User: The target is Transcription regulator PadR N-terminal domain-containing protein, from Bacilli.

Target sequence: MTQKLTEMLKGVLEGLVLEIISHQETYGYEITKSLNTLGFTEVVEGTVYTILLRLEKDQLVTITKKPSEKGPMRKFYRLNAAGQTALTDFWTRWTFLTTQMTTIKQQLEATDHD

Starting antibody Fv, with heavy (HC) and light (LC) chains each numbered sequentially: VH: QVQLQESGPGLVKPSETLSLTCTVSGFSVRRAPLHWVRQAPGKGLEWLGVIYNQGITAYNTPFTSRLTISVDTSKNQFSLKLSSVTAADTAVYYCAREVNLVLQHWGQGTLVTVSS VL: EIVLTQSPDFQSVTPKEKVTITCRASQSIFNILHWYQQKPDQSPKLLIKHANQLESGIPSRFSGSGSGTDFTLTINSLEAEDAATYYCQQTSKTPYTFGQGTKLEIK

The two are predicted to dock like this:
Amino acid sequence: MTQKLTEMLKGVLEGLVLEIISHQETYGYEITKSLNTLGFTEVVEGTVYTILLRLEKDQLVTITKKPSEKGPMRKFYRLNAAGQTALTDFWTRWTFLTTQMTTIKQQLEATDHD
Amino acid sequence: QVQLQESGPGLVKPSETLSLTCTVSGFSVRRAPLHWVRQAPGKGLEWLGVIYNQGITAYNTPFTSRLTISVDTSKNQFSLKLSSVTAADTAVYYCAREVNLVLQHWGQGTLVTVSS
Amino acid sequence: EIVLTQSPDFQSVTPKEKVTITCRASQSIFNILHWYQQKPDQSPKLLIKHANQLESGIPSRFSGSGSGTDFTLTINSLEAEDAATYYCQQTSKTPYTFGQGTKLEIK
């Protein structure tokens, strides 16, 4: 059960991270907290950090380092144009997948020799 | 409760800049992608461009050098500026709000005529 | 740019009959295709979203189907109020694009 859900979450979490970043410049802890509040309570900072490194490598985000009053410099993330394109692509594919899953379920519930 | 309303001059001279404002209510201009679409008299719908929450824009190819879409969060408005207009830019201009990849909410449209 | 081509451009139709309008995309847009109805001097009205999802408040005689590149809007029993111009639109990729429109008239 948990392993199969983990497999389904691959790629989904990256899209959700992009969505969170698209609304406000933010950083890893805040992204993790947002995901947890939205019901993804098994997601930890380490997972989000790995995703953010991939977004940086793929040049989908712009990073600004900002000092905190008593802490170390933090990386703040915002989308760039390529990142916005990636986010649109994610929702396009997600919308297609969820629609097709509903369509298939309805066809299997039909009465004629399924 | 979601409403969009276009406003601006109905007549613009050739070579000048067409400037329109969309005033929105029932949502914040910061929270959804916002679009401009136009329709020349007797013609089809033409997508002009979009502005996203963080100010990233995408414009239809013919307009990349002439079109600017911007947002004013303090007035809950977003705007269109189209420079160097000709008679071909005469159209009804619509603003629209995107929800889940769909232009869900539309303004009533405003006619802009480009004439000497 | 993704080009959407509608067919027919114009159709004169008899009330109570079935009408089919097609929209073909120049490349796959998955199911990210929407249908609008526009009457004279009005804003476009959303009918169908994501190829086959009927918008709230739209009569059930309207339906949509298709995926990939070939899409269809169907009006199963045409009514006089359905005389309008119909547009498909893709939003899978910017620039967003509309079909050229299909005008339906009542015989």

All structures and binding outcomes here are computed rather than measured, so they may be mistaken.

What does LC F30Y do in the first round?

Advisor: It is about level with the start by the score. Either ring at this CDR-L1 position rests against target T92 and F96, so the added hydroxyl seems to contribute little. The start remains the running best.

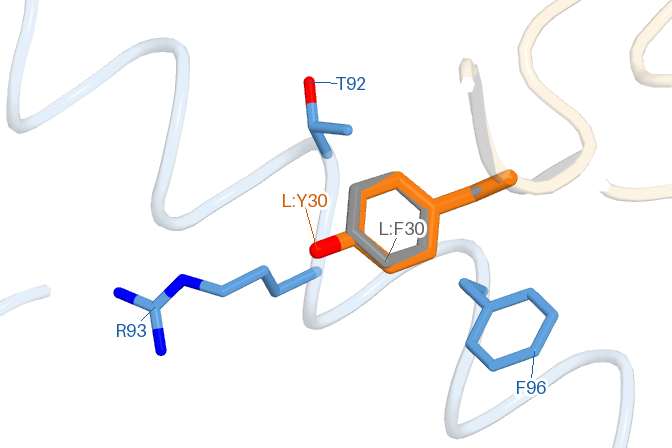
LC F30Y beside target T92, R93 and F96, with the old side chain gray, the new one orange and target residues blue. Here and below, any dashes link polar atoms that lie close in one sampled model; the text goes by what most predictions agree on, which may be fewer bonds.

User: What about HC N53Q?

Advisor: The score is essentially unchanged, and the replacement is dropped. In CDR-H2, asparagine hydrogen-bonds to the backbone of target S22, while the longer glutamine only grazes S22 and H23. That bond appears dispensable.

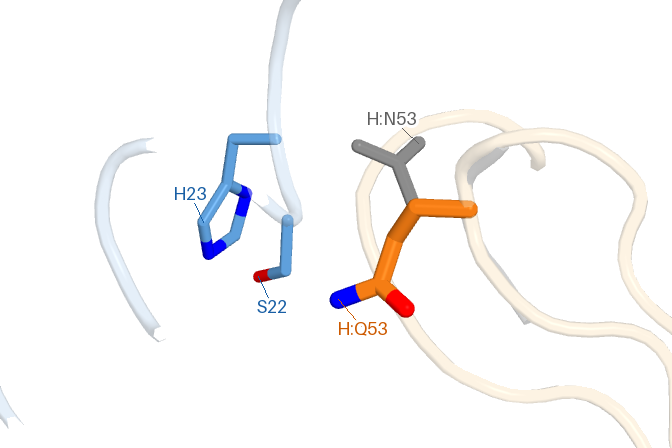
HC N53Q with target S22 and H23.

User: And HC N53R together with HC A58M?

Advisor: The pair is superior by the score and becomes the running best. In place of the backbone bond, the long, positive arginine forms a salt bridge with target E19, hydrogen-bonds to S22 and lies against H23. Also in CDR-H2, methionine reaches target A81 and Q84, where alanine has no lasting contact. Either replacement, or both, could explain the gain.

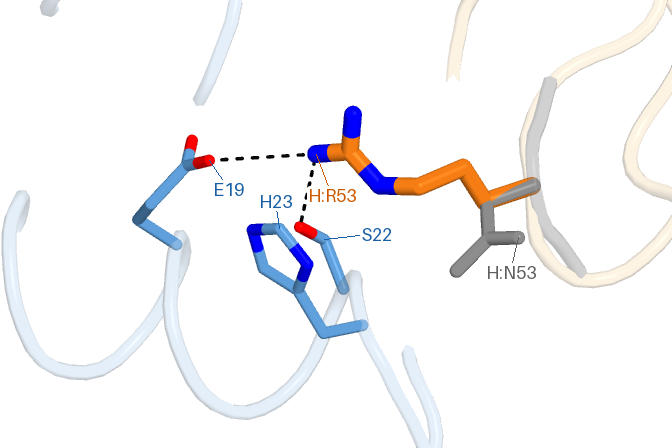
HC N53R with target E19, S22 and H23.

User: How does LC F30Y fare on this background?

Advisor: It roughly ties with the running best and is left out. Tyrosine again keeps phenylalanine's contacts with target T92 and F96. HC Q54 picks up target R78, without evident benefit.

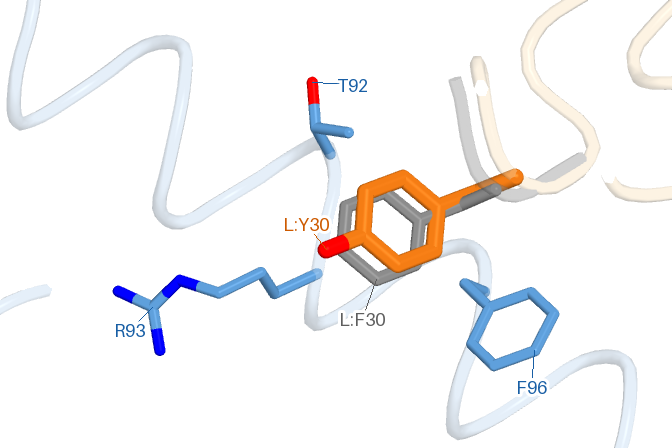
LC F30Y with target T92, R93 and F96.

User: What happens with HC Y52P?

Advisor: It is far inferior by the score. The CDR-H2 tyrosine lies against target Q84, whereas the proline variant cannot be placed reliably on the target. Losing the ring is a plausible cause, and proline may also distort the loop.

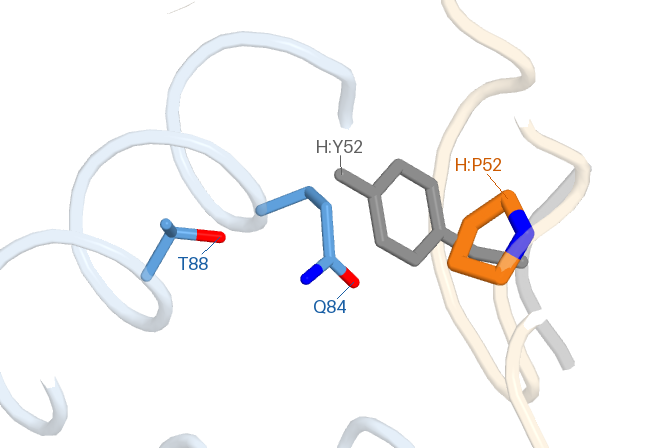
HC Y52P overlaid on the earlier design's pose, with target Q84 and T88.

User: And LC Q53L?

Advisor: By the score it makes no real difference, so glutamine stays. This CDR-L2 residue hydrogen-bonds to target T99, while leucine makes no persistent contact, suggesting that the bond matters little.

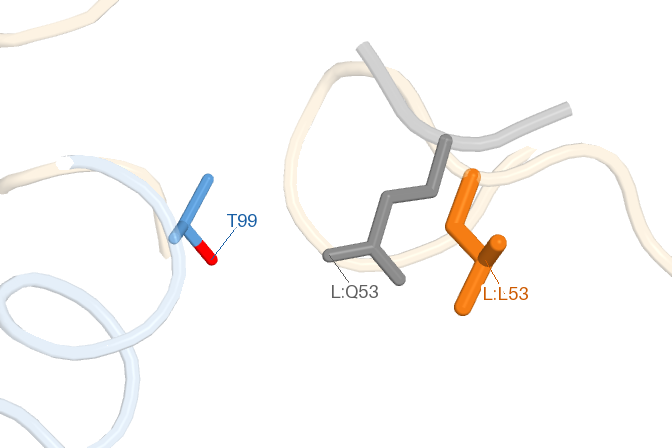
LC Q53L with target T99.

User: What does LC F30V do?

Advisor: The result is far inferior by the score. Phenylalanine covers target T92 and F96, but with valine no dependable binding arrangement emerges. Since tyrosine is tolerated, this patch probably needs the reach and flat face of an aromatic ring.

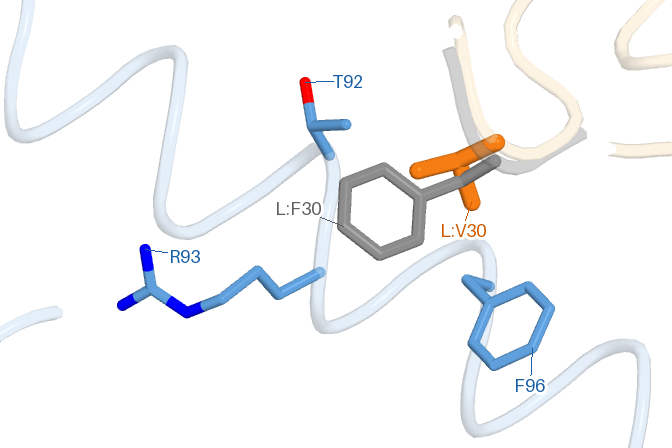
LC F30V with target T92, R93 and F96.

User: How about HC M58H?

Advisor: Histidine is inferior by the score. Methionine fits against target A81 and Q84, whereas histidine only brushes A81 and T85. A flexible, nonpolar chain likely follows this helix surface better than a rigid, polar ring.

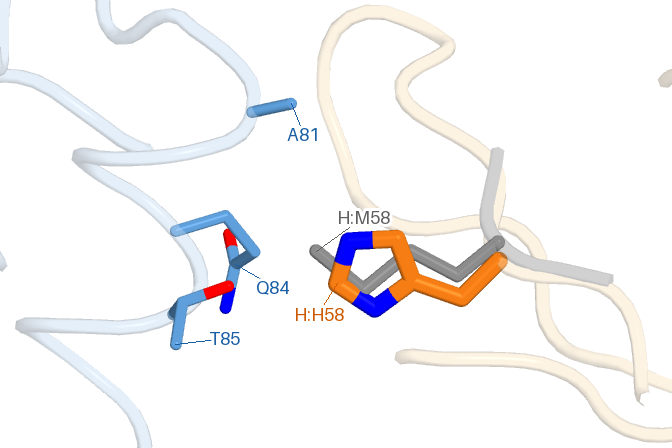
HC M58H with target A81, Q84 and T85.

User: What comes of HC Q54N?

Advisor: By the score, it is inferior. The CDR-H2 glutamine hydrogen-bonds to the backbone of target I21 and touches S22 and Q24. Asparagine bonds to target Q84 instead. One carbon shorter, it may be unable to carry the same amide to the original site.

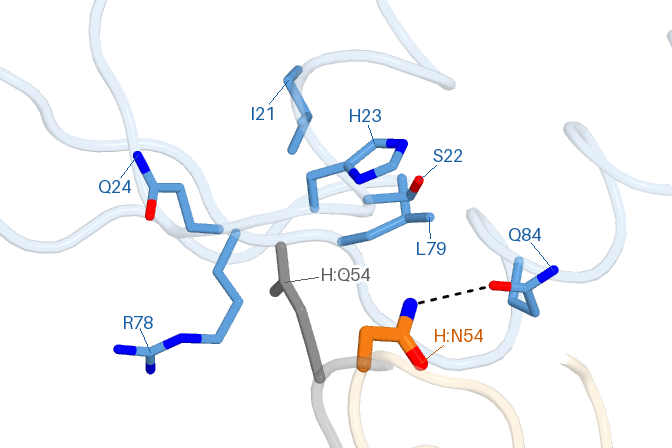
HC Q54N with target residues including I21, S22, Q24 and Q84.

User: And LC Q53S?

Advisor: It comes out about even with the running best and is not kept. The short serine gives up glutamine's hydrogen bond to target T99 and finds no stable partner. As with leucine, the loss seems harmless.

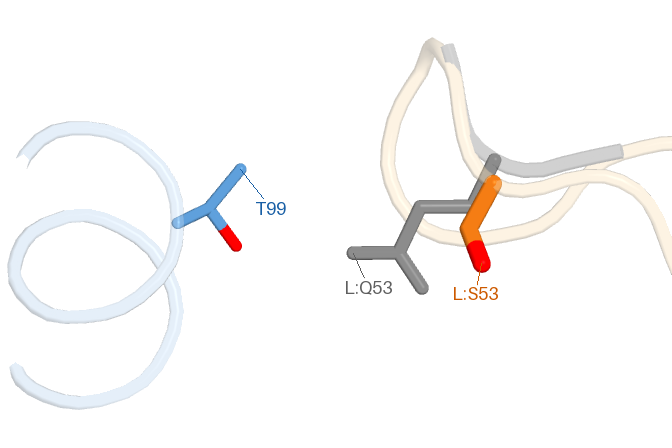
LC Q53S with target T99.

User: What about HC Y52H with HC L101V?

Advisor: Together they are far inferior by the score. In the running best, HC Y52 meets target Q84, and HC L101 in CDR-H3 nestles against target W91 and T92. The variant's placement is too uncertain to assign contacts. Both side chains shrink, which may loosen the fit, but this round cannot divide the blame.

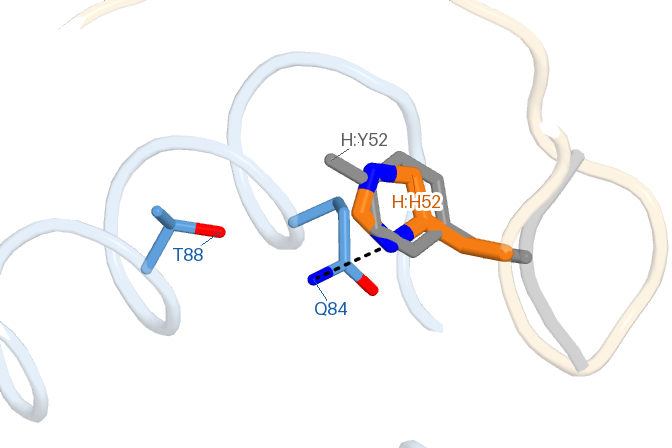
HC Y52H with target Q84 and T88.

User: How does HC Y52I compare?

Advisor: It is far inferior by the score, and no trustworthy model of the complex results. Isoleucine is nonpolar but branched, so hydrophobicity alone apparently cannot substitute for tyrosine's ring against target Q84.

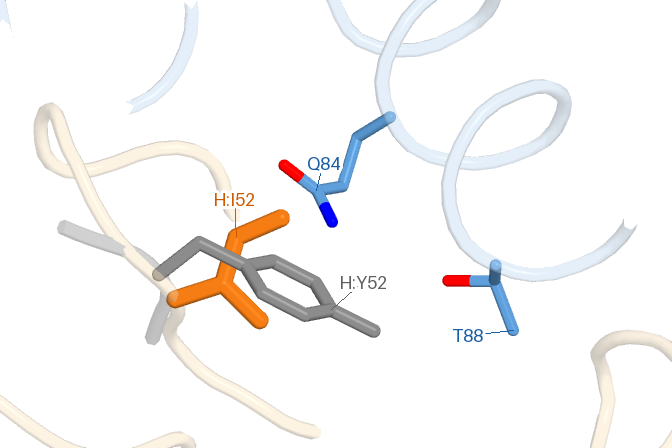
HC Y52I with target Q84 and T88.

User: What does HC R53L do?

Advisor: The score holds about steady, and arginine stays. Leucine keeps the contact with target H23 but loses the E19 salt bridge and the S22 hydrogen bond. Those polar links may add little overall, as often happens when water competes for them.

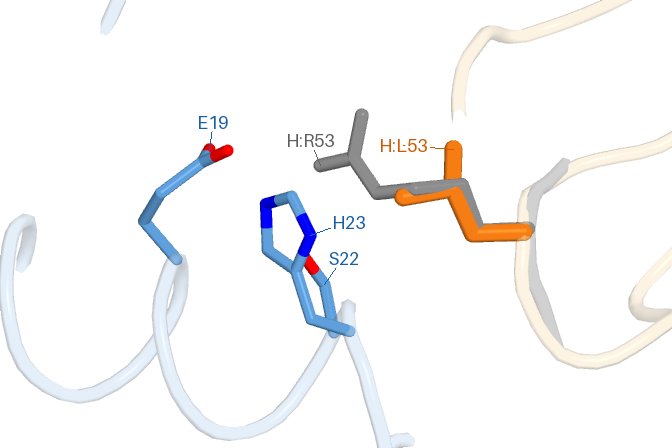
HC R53L with target E19, S22 and H23.

User: And HC P33Y?

Advisor: This replacement is superior by the score and joins the running best. The CDR-H1 proline has no consistent target contact, while tyrosine reaches far enough to hydrogen-bond to target Q84, a likely source of the gain. Nearby, HC R53 now presses against target S22, and HC Q54 trades its bond to the target I21 backbone for contact with R78.

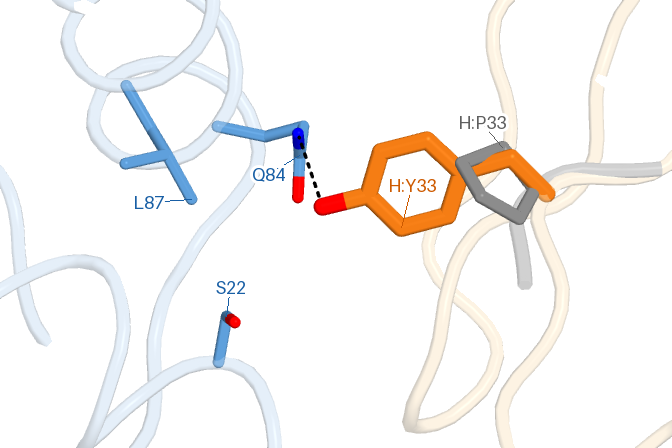
HC P33Y with target S22, Q84 and L87.

User: What about HC Y52H alone, on that design?

Advisor: By the score it is far inferior. Histidine still touches target Q84, as tyrosine does. LC S92 loses its backbone hydrogen bond to target T92, while HC Q54 gains bonds to the backbone of target I21 and S22. These shifts do not readily explain so large a drop; perhaps the larger tyrosine ring also supports the surrounding loops.

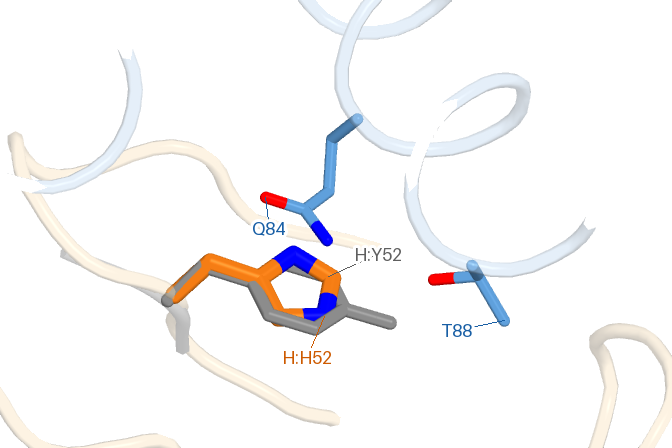
HC Y52H with target Q84 and T88.

User: How do HC Y33L and LC F30Q fare together?

Advisor: The combination is far inferior by the score. Leucine cannot make tyrosine's hydrogen bond to target Q84. Of phenylalanine's partners, target T92, R93 and F96, glutamine retains only F96. New bonds from HC Q54 to the backbone of target I21 and L79 evidently do not compensate. Either replacement could be responsible.

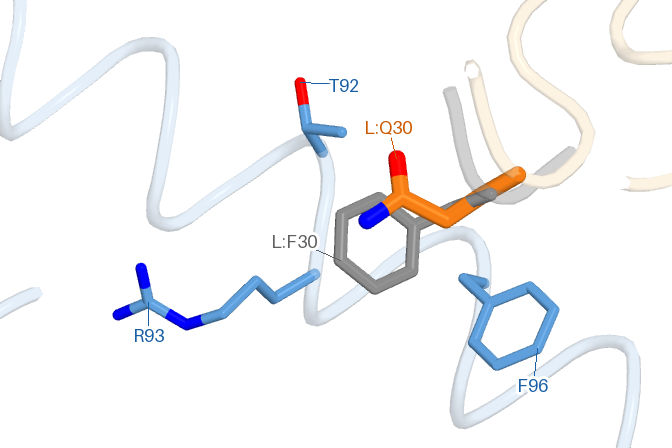
LC F30Q with target T92, R93 and F96.

User: And HC L101E with LC N52Q?

Advisor: That variant is inferior by the score. Leucine's packing against target W91 and T92 gives way to hydrogen bonds from glutamate to T95 and the T92 backbone. In CDR-L2, glutamine skims target T99 and T103, where asparagine has no regular contact. Elsewhere, HC Q54 loses target R78, and LC F30 and LC S92 both lose target T92. A charge may be costly in this nonpolar spot, though the two replacements are not tested separately.

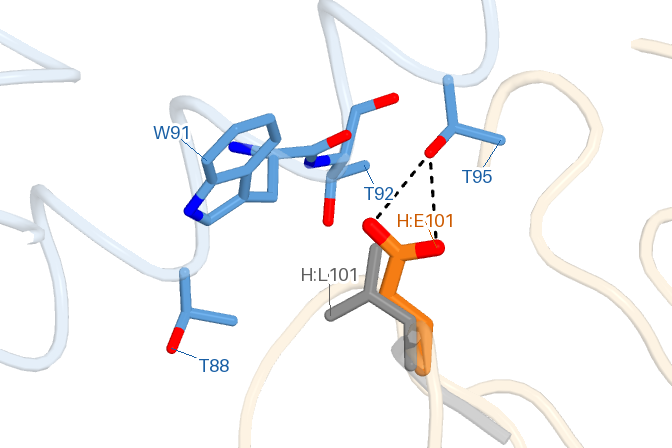
HC L101E with target T88, W91, T92 and T95.

User: What does LC T91N do?

Advisor: It is superior by the score and is carried into the running best. The CDR-L3 threonine only just reaches target T88 and T92, asparagine has no sustained target contact, and LC S92 loses its backbone bond to target T92. The contacts do not explain this improvement.

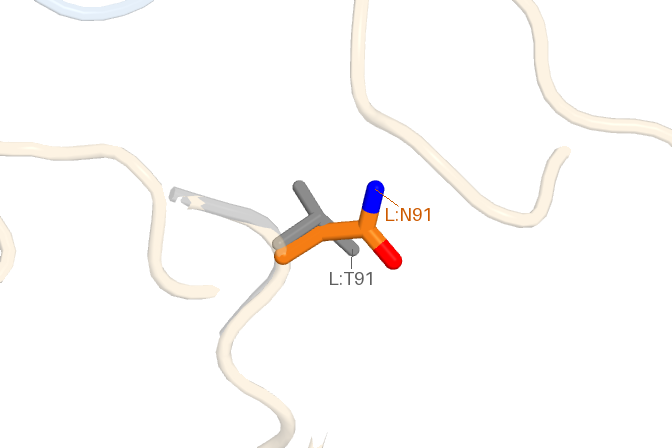
LC T91N, with no target residue near enough to be drawn.

User: Which design is best overall?

Advisor: The one carrying HC P33Y, HC N53R, HC A58M and LC T91N. It is far superior to the start by the score, and its interface is predicted with moderate confidence.

Its sequence is: VH: QVQLQESGPGLVKPSETLSLTCTVSGFSVRRAYLHWVRQAPGKGLEWLGVIYRQGITMYNTPFTSRLTISVDTSKNQFSLKLSSVTAADTAVYYCAREVNLVLQHWGQGTLVTVSS VL: EIVLTQSPDFQSVTPKEKVTITCRASQSIFNILHWYQQKPDQSPKLLIKHANQLESGIPSRFSGSGSGTDFTLTINSLEAEDAATYYCQQNSKTPYTFGQGTKLEIK

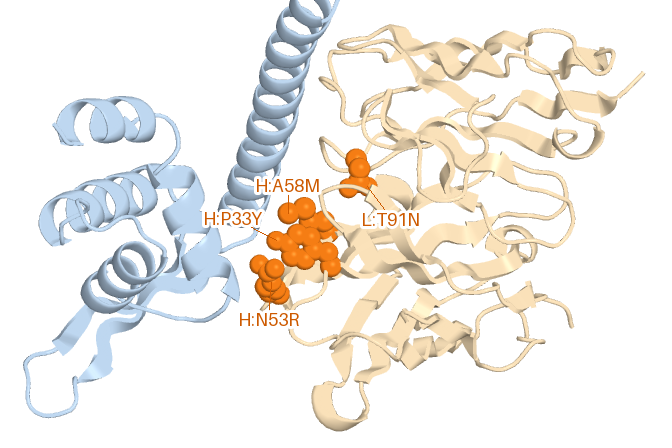
The whole final complex, with the target pale blue, the binder pale orange and side chains that differ from the start as orange spheres.

User: What does this target want from a binder?

Advisor: The predictions favor close cover of two helical patches. Around target A81 and Q84, they prefer tyrosine at HC 52 for packing, tyrosine at HC 33 for a hydrogen bond, and flexible methionine at HC 58. HC I56 also lies there, though it is never varied.

Along target W91 to F96, they favor an aromatic ring at LC 30 and probably a nonpolar leucine at HC 101, which is only changed in pairs. LC N31, LC I32 and LC H50 line the same helix, untested.

Near target I21 to Q24, glutamine is preferred to asparagine at HC 54, while HC 53 accepts arginine or leucine. LC 53 is tolerant too, and asparagine is favored over threonine at LC 91 for no visible reason.

The predictions argue most strongly against proline, isoleucine or histidine at HC 52 and valine at LC 30. They also disfavor histidine at HC 58 and, less certainly, a charge at HC 101. Several polar contacts can go at little cost, so preserving the aromatic and nonpolar packing looks like the first priority for predicted binding.